User: The target is the DUF2255 family protein from Microbacteriaceae.
Target sequence: MASTFSDDELRTIGDEDEVVLTARRADGSLGPSATIWIVRVGDEVFVRSAYGSGNRWFARALRAGAGHVTIGAVSRDTVFEDASAGTAHPADAAAVDAAYHAKYDGHYPKQYVDPVVDAASHSATLRVLPA
Starting design, an 83-residue minibinder: MSKELEKKIKEFVKKALKNEEFREVLKKNPPKTAFELLYLMKKYFRENGQEALMAKMDKLSKHREEFFKVLAKELKKVKKELK

Predicted starting complex, target first:
């Protein structure tokens, strides 16, 4: 990995439900935010687009490759890498699925978890790295 | 209502309303009631993949009376902020 989150940051990412994620515009400013779920798998951090790659926040983040995240007290400039199935550096989809289940099952209705642990979401996955 | 619940609802509304694209939706469709604001929040965030906000809203709106009381207070602030 080019850079990694600290152990304290990873603990926060593991504990906090929500990330506020923003892709960086071409002029360097931050664009519109998205409030989504976030998981860790070891030292790696992932987000998924529910219902596939059609969400504008996902397209923006993938196209920009850079942005910012806020997760509780953690606030970092980030790099976004395509980790979708079938790409050059795919996530371990089963491991990421397990992380979503471990973090969100029992806390939120099944209808919100299913769209981030399915084939469409496997094809719409970003790896999040600190910049 | 408990202070913890009110804080959670306020933080939820605050986070939702910081979304620039949603703020433009509200400018074009100014809600008159808390119910209309909630409808626009549900519609926009579902259609734009804001699933954490949708999931949180589902949990918080189970406290129906408290949720709408706070939402009505926040609507007044939103009207000022969007002018």
Every structure and binding effect discussed here is a computed estimate that only experiments could confirm. The first round makes two substitutions in the binder: E to Q at position 21, in helix 2, and A to L at position 55, in helix 4. How does that pair fare?

Reply: E to Q at position 21 with A to L at position 55 ranks far lower than the starting design, which stays the best design so far. In that design, the binder's E21 forms salt bridges with the target's R56 and R60 and rests against P32, while A55 sits against the target's Y108 and Y112. With both changes, the prediction no longer places the binder reliably, so there are no new contacts to read. Q has no charge to offer the two arginines, which may be part of the cost, but this round can't separate the two changes.

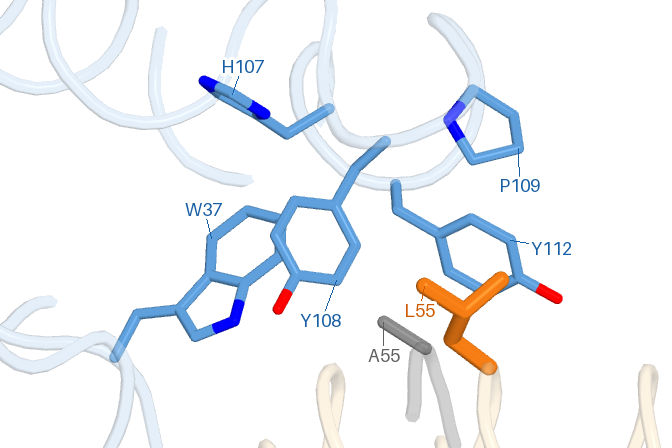
A to L at position 55, with the old side chain in gray, the new one in orange and the target's residues, including W37, Y108 and Y112, in blue. In every panel, a dashed line is a polar contact in that particular model; the discussion ignores those that don't recur across predictions.

User: What about A to E at position 52, also in helix 4?

Reply: A to E at position 52 is computed to be strongly unfavorable, and the starting design remains the best. A52 is a small residue packed among the target's E18, T35, I36 and W37. With E there, no dependable placement comes out. A likely reason is charge: the new side chain is negative, and so is the target's E18 beside it.

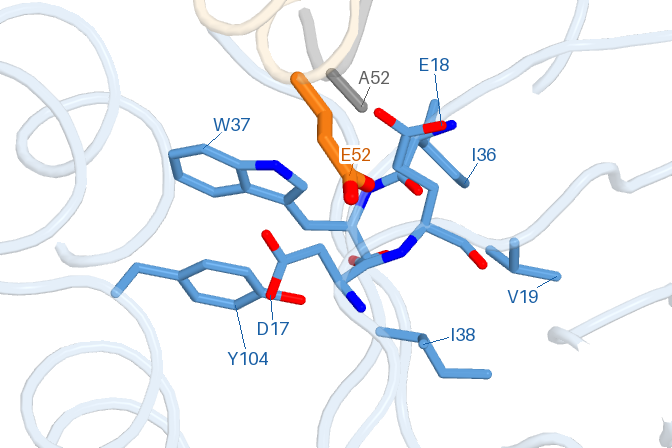
A to E at position 52, laid onto the earlier design's pose, with the target's E18, I36 and W37 among the residues drawn.

User: Now two together: E to D at position 21 and A to G at position 55.

Reply: E to D at position 21 with A to G at position 55 is predicted to diminish binding, though less severely than the previous two rounds, and it is not kept. D21 still touches the target's P32 and keeps the salt bridge with R60, but the one with R56 is gone. G55 makes only slight contact with Y108 and Y112. The binder's E20 picks up contact with P32. Both new side chains are smaller than the old ones, which probably explains the thinner contact, but the loss can't be assigned to either one.

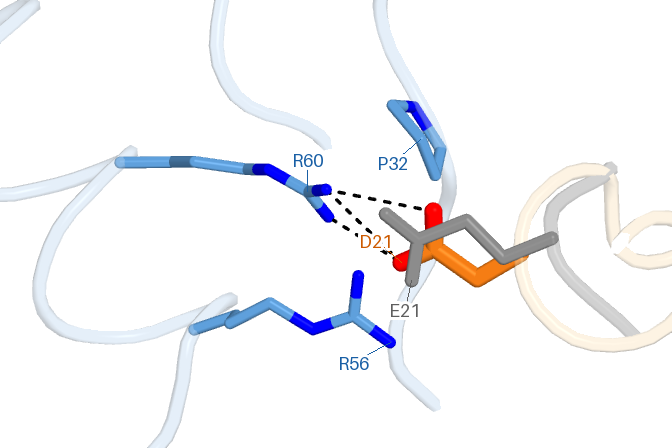
E to D at position 21, facing the target's P32, R56 and R60.

User: And A to E at position 52 together with R to P at position 64, in helix 5?

Reply: A to E at position 52 plus R to P at position 64 ranks far lower, so the best design so far is unchanged. R64 has no steady contact with the target to begin with, while A52 lies against E18, T35, I36 and W37. The pair yields no reliable placement. Since A to E at position 52 does as much harm alone, it is enough to account for the result, and the effect of P64 stays unknown.

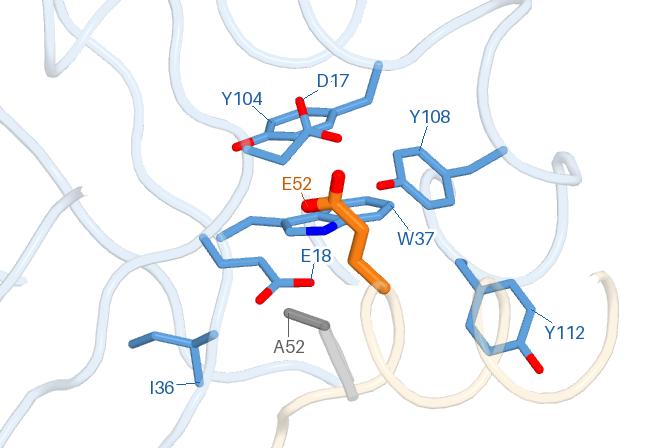
A to E at position 52, laid onto the earlier design's pose, near the target's E18, W37 and Y108.

User: Next, N to H at position 48, in helix 3, and E to K at position 51, in helix 4.

Reply: A large drop is predicted for N to H at position 48 with E to K at position 51, and neither is carried forward. Before the change, N48 hydrogen-bonds to the target's R56 and E51 packs against A50. Afterward, the binder has no trustworthy position. K51 reverses the charge at its site and H48 changes the partner offered to R56; either might matter, and the round doesn't say which.

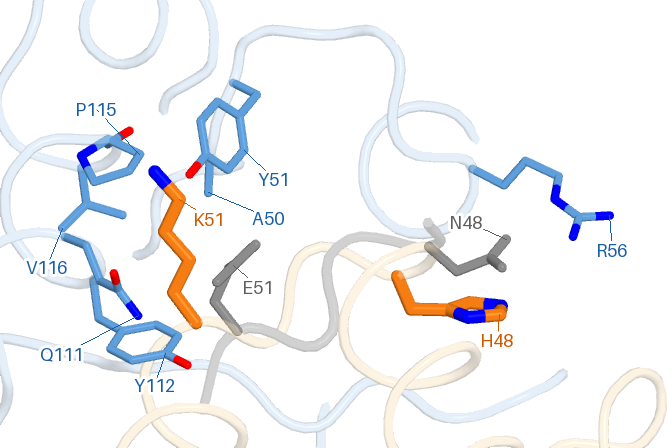
N to H at position 48 and E to K at position 51, laid onto the earlier design's pose, with the target's A50, R56 and Y112 among the residues drawn.

User: What does L to S at position 53, in helix 4, do?

Reply: L to S at position 53 leaves the ranking about where it was, so the starting design stays in place. L53 packs on the target's T35, and the shorter S53 only grazes it. The prediction seems to lose little when that contact shrinks, which suggests that L53 contributes little here.

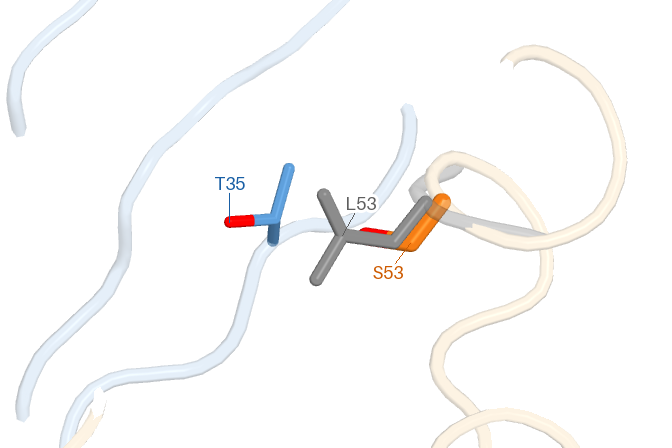
L to S at position 53, beside the target's T35.

User: M to P at position 54 and D to M at position 58, both in helix 4?

Reply: M to P at position 54 with D to M at position 58 is computed to be highly unfavorable, and the best design so far stands. The contacts alone don't explain it: both positions pack on the target's Y112 before and after. Elsewhere, the backbone of G49 loses its hydrogen bond to the target's N55, while the backbone of K18 gains one to S33. P is known to disrupt helices, so P54 is a reasonable suspect, but M58 came with it and can't be cleared.

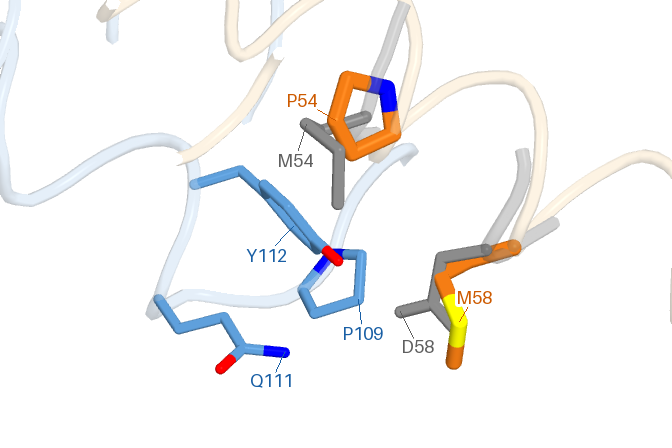
M to P at position 54 and D to M at position 58, near the target's P109, Q111 and Y112.

User: What if A to L at position 55 is made alone?

Reply: On its own, A to L at position 55 ranks far lower, and it is not adopted. The alanine fits against the target's Y108 and Y112; with leucine, the reliable placement disappears. The likely problem is size, with too little room for a larger side chain beside the two tyrosines. This single substitution is also enough to account for the large drop in the first round.

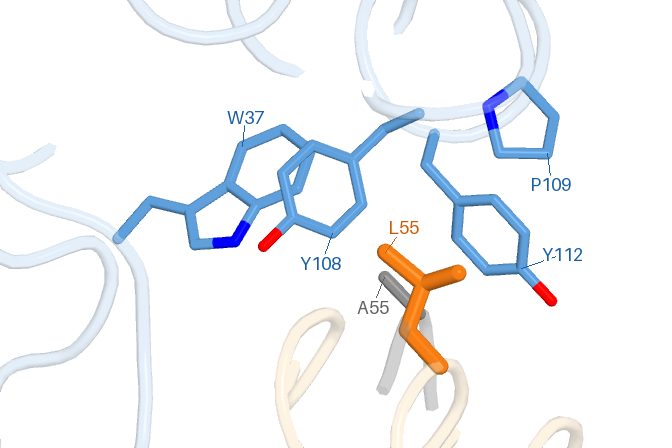
A to L at position 55, near the target's W37, Y108 and Y112.

User: Then K to S at position 15, in helix 1, together with A to L at position 55?

Reply: K to S at position 15 with A to L at position 55 is predicted to diminish binding greatly, leaving the best design so far as it was. K15 makes a salt bridge with the target's E18 and packs on V20 and T35, and S has no charge to replace that bridge. Still, no dependable placement results, and L55 alone already gives that outcome, so the cost of S15 can't be read.

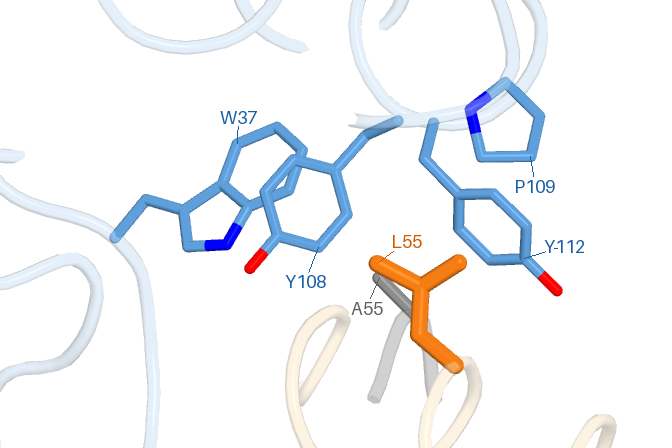
A to L at position 55, from the round that also changes position 15, near the target's W37, Y108 and Y112.

User: E to R at position 47, in helix 3, with L to Y at position 53?

Reply: E to R at position 47 plus L to Y at position 53 comes out roughly level, and the starting design is retained. E47 is only marginally in contact with the target's N55, and R47 has no lasting contact at all. Y53 packs on T35, as L53 did. With one contact preserved and the other slight from the start, a level result is unsurprising.

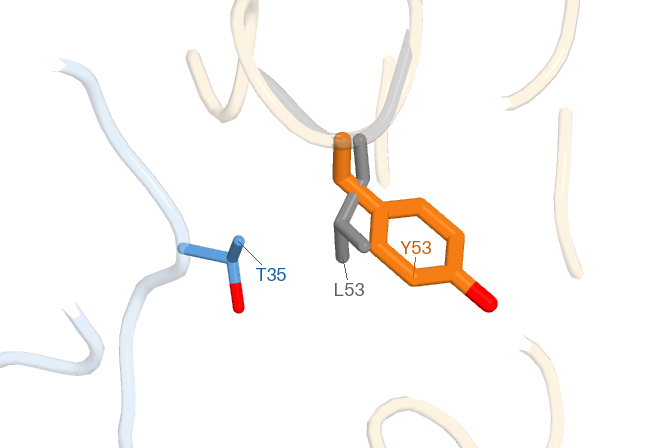
L to Y at position 53, beside the target's T35.

User: N to G at position 19, in a loop, and A to L at position 55?

Reply: N to G at position 19 with A to L at position 55 ranks far lower and is dropped. N19's side chain hydrogen-bonds to the backbone of the target's S33, and G has no side chain to do that. But the placement is again unreliable, as it is with L55 alone, so this round gives no separate verdict on position 19.

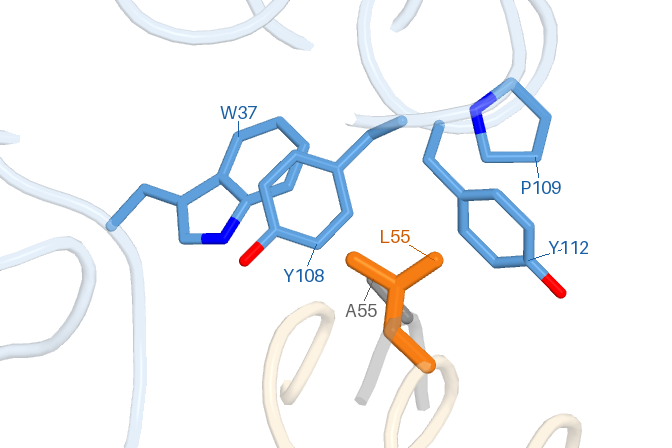
A to L at position 55, from the round that also changes position 19, near the target's W37, Y108 and Y112.

User: K to R at position 15 and L to N at position 53?

Reply: K to R at position 15 with L to N at position 53 barely moves the ranking, so neither is carried forward. R15 keeps the salt bridge with the target's E18 but gives up packing on V20 and T35. N53 still packs on T35, and N48 loses its hydrogen bond to R56. Keeping a positive charge opposite E18 may be what holds the result steady.

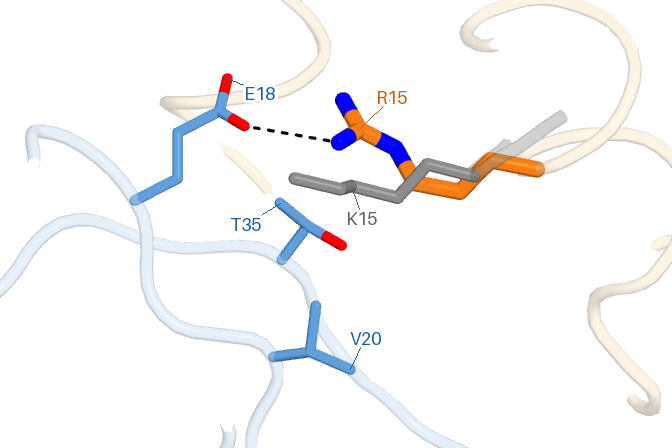
K to R at position 15, near the target's E18, V20 and T35.

User: Q to L at position 50, in a loop, with E to K at position 51?

Reply: Q to L at position 50 plus E to K at position 51 is computed to be very unfavorable, and the best design so far does not change. Q50 packs on the target's A34, and its side chain hydrogen-bonds to the backbone of T35; E51 packs on A50. None of this can be followed in the variant, whose placement is unreliable. K51 has now appeared in two rounds with large drops, each time with a partner, so it is under suspicion but not isolated.

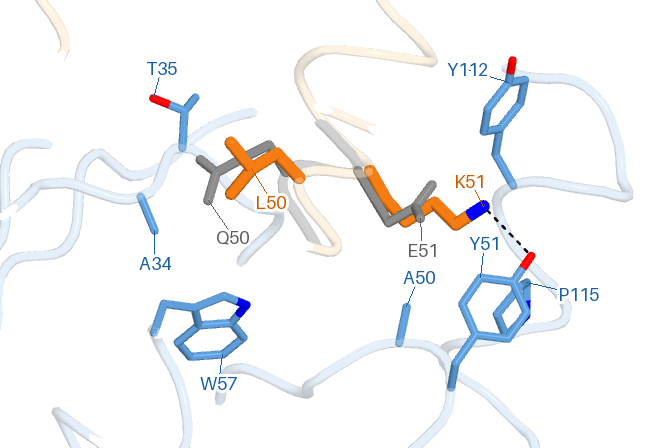
Q to L at position 50 and E to K at position 51, with the target's A34, T35 and A50 among the residues drawn.

User: L to F at position 53 and A to L at position 55?

Reply: L to F at position 53 with A to L at position 55 is predicted to weaken binding severely, and it is not kept. L53 packs on the target's T35 and A55 on Y108 and Y112, but the variant has no reliable placement. L55 is sufficient to explain that, so F53 remains unjudged.

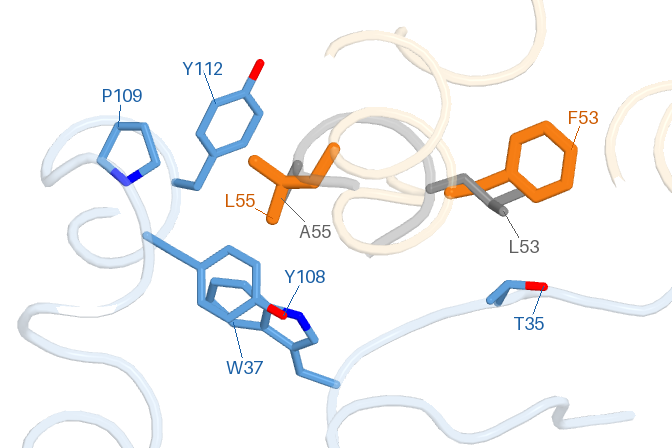
L to F at position 53 and A to L at position 55, near the target's T35, Y108 and Y112.

User: E to Y at position 47 alone?

Reply: E to Y at position 47 ranks lower, and the starting design still leads. The contacts give no clear reason. E47 has only a faint contact with the target's N55, and Y47 has none that lasts. N48 also loses its hydrogen bond to R56, but the round with R15 and N53 lost the same bond and stayed level.

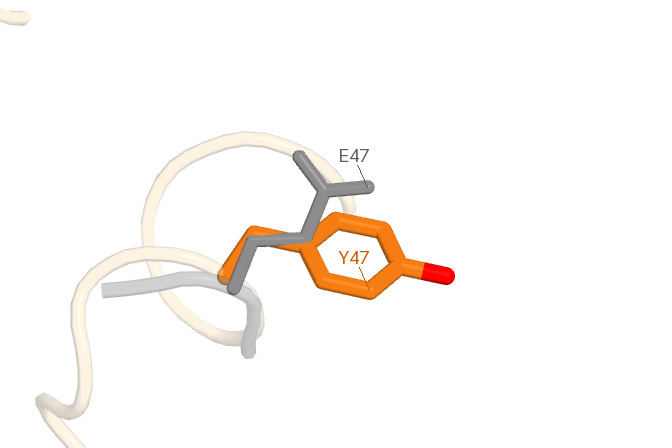
E to Y at position 47, with no target residue close enough to be drawn.

User: A to E at position 55?

Reply: A to E at position 55 is computed to be sharply unfavorable, so A55 stays. The alanine packs on the target's Y108 and Y112, and with glutamate no placement can be trusted. E is both larger than A and charged, and either property could be a poor match for a close fit against two aromatic rings.

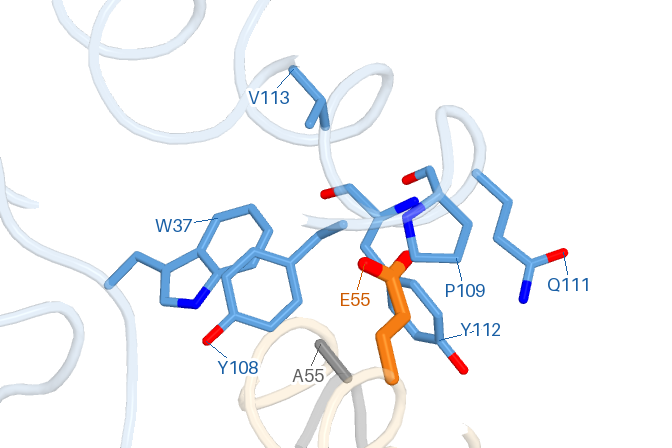
A to E at position 55, laid onto the earlier design's pose, near the target's W37, Y108 and Y112.

User: And Q to S at position 50?

Reply: Q to S at position 50 is predicted to boost binding. It ranks higher than the starting design and becomes the best design so far, so S50 is carried forward. S50 keeps the side-chain hydrogen bond to the backbone of the target's T35 and packs on T35 instead of A34. Around it, N48 now bonds to the backbone of S33, A52 pairs with T35 backbone to backbone, and D58 bonds to Q111. In exchange, K15 loses its salt bridge with E18, E20 its salt bridge with R25, and N19 its bond to S33. Perhaps the smaller side chain lets the surrounding loop settle differently, though the mixed gains and losses don't prove it.

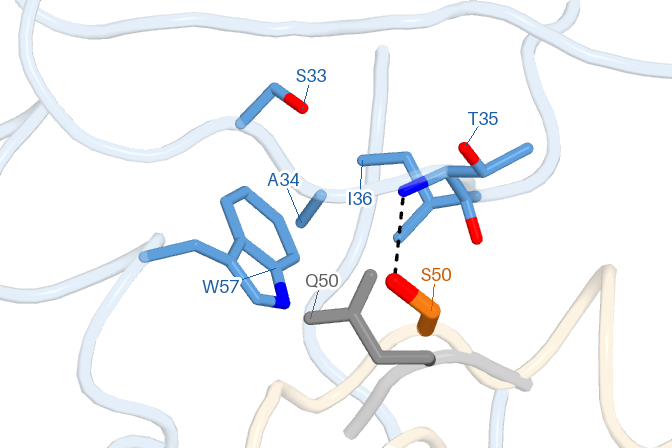
Q to S at position 50, near the target's S33, A34 and T35.

User: Starting from that design, S to L at position 50 and L to S at position 53?

Reply: S to L at position 50 with L to S at position 53 ranks higher again, and both are carried forward. The direct contacts are slight: L50 lightly touches the target's A34, T35, I36 and W57, and S53 just reaches T35. Other contacts shift more. K15 regains its salt bridge with E18, N19 its bond to the backbone of S33, and E21 a salt bridge with R56. Lost are N48's bond to S33, the bond from G49's backbone to W57, and A52's packing on E18. The returning charge pairs may help, but the gain belongs to the pair. L to S at position 53 was neutral in the starting design, which hints at L50 without proving it.

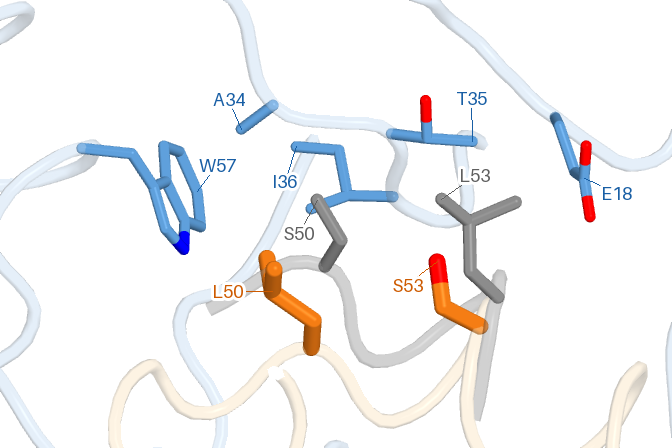
S to L at position 50 and L to S at position 53, with the target's A34, T35 and W57 among the residues drawn.

User: Which design is best overall, and how does it differ from the start?

Reply: The last one is the overall best, and it ranks far higher than the starting design. It differs at two positions, with L at 50 and S at 53.
Final design: MSKELEKKIKEFVKKALKNEEFREVLKKNPPKTAFELLYLMKKYFRENGLEASMAKMDKLSKHREEFFKVLAKELKKVKKELK

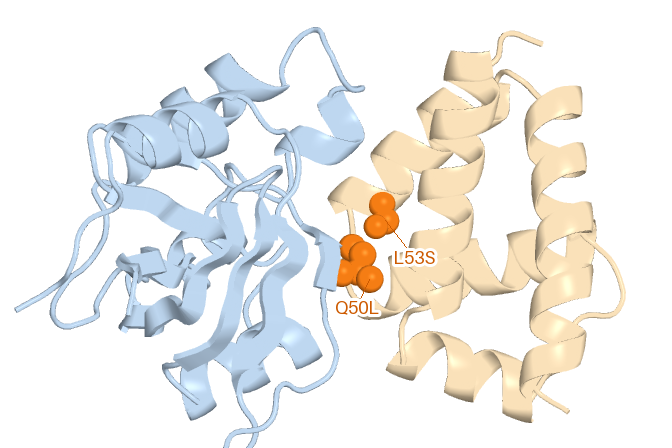
The whole final complex, with the target in pale blue, the binder in pale orange and the changed side chains as orange spheres.

User: What does this target want from a binder?

Reply: The predictions favor a close-fitting helix 4 with charged residues around it. A55 is the clearest case: it lies against the target's W37, Y108 and Y112, and both L and E there are computed to be very costly. G also did worse, though alongside a change at position 21. Position 52, against I36 and W37, likewise favors a small, neutral residue over E.

Charge should match the target's. An acid at position 21 suits R56 and R60, and a positive residue at position 15 suits E18, as K56 also does. The evidence for positions 15 and 21 comes from contacts and paired changes, so it is weaker. E51, which contacts A50, Y51 and Y112 in the final design, is best left acidic, since K appeared only in rounds with large drops.

M54, D58 and K59 line the region around Y108 and Y112. Avoiding P within this helix is sensible, although P54 was tested only together with M58. In the loops, N19 reaches the backbone of S33 and G49's backbone reaches N55, so both seem worth keeping, though neither has been tested on its own.

Position 53 is forgiving: S alone was neutral, as were Y and N in pairs. Position 50 depends on its surroundings. S was favorable there, and L did well with S53 but poorly with K51, so it is best judged together with its neighbors.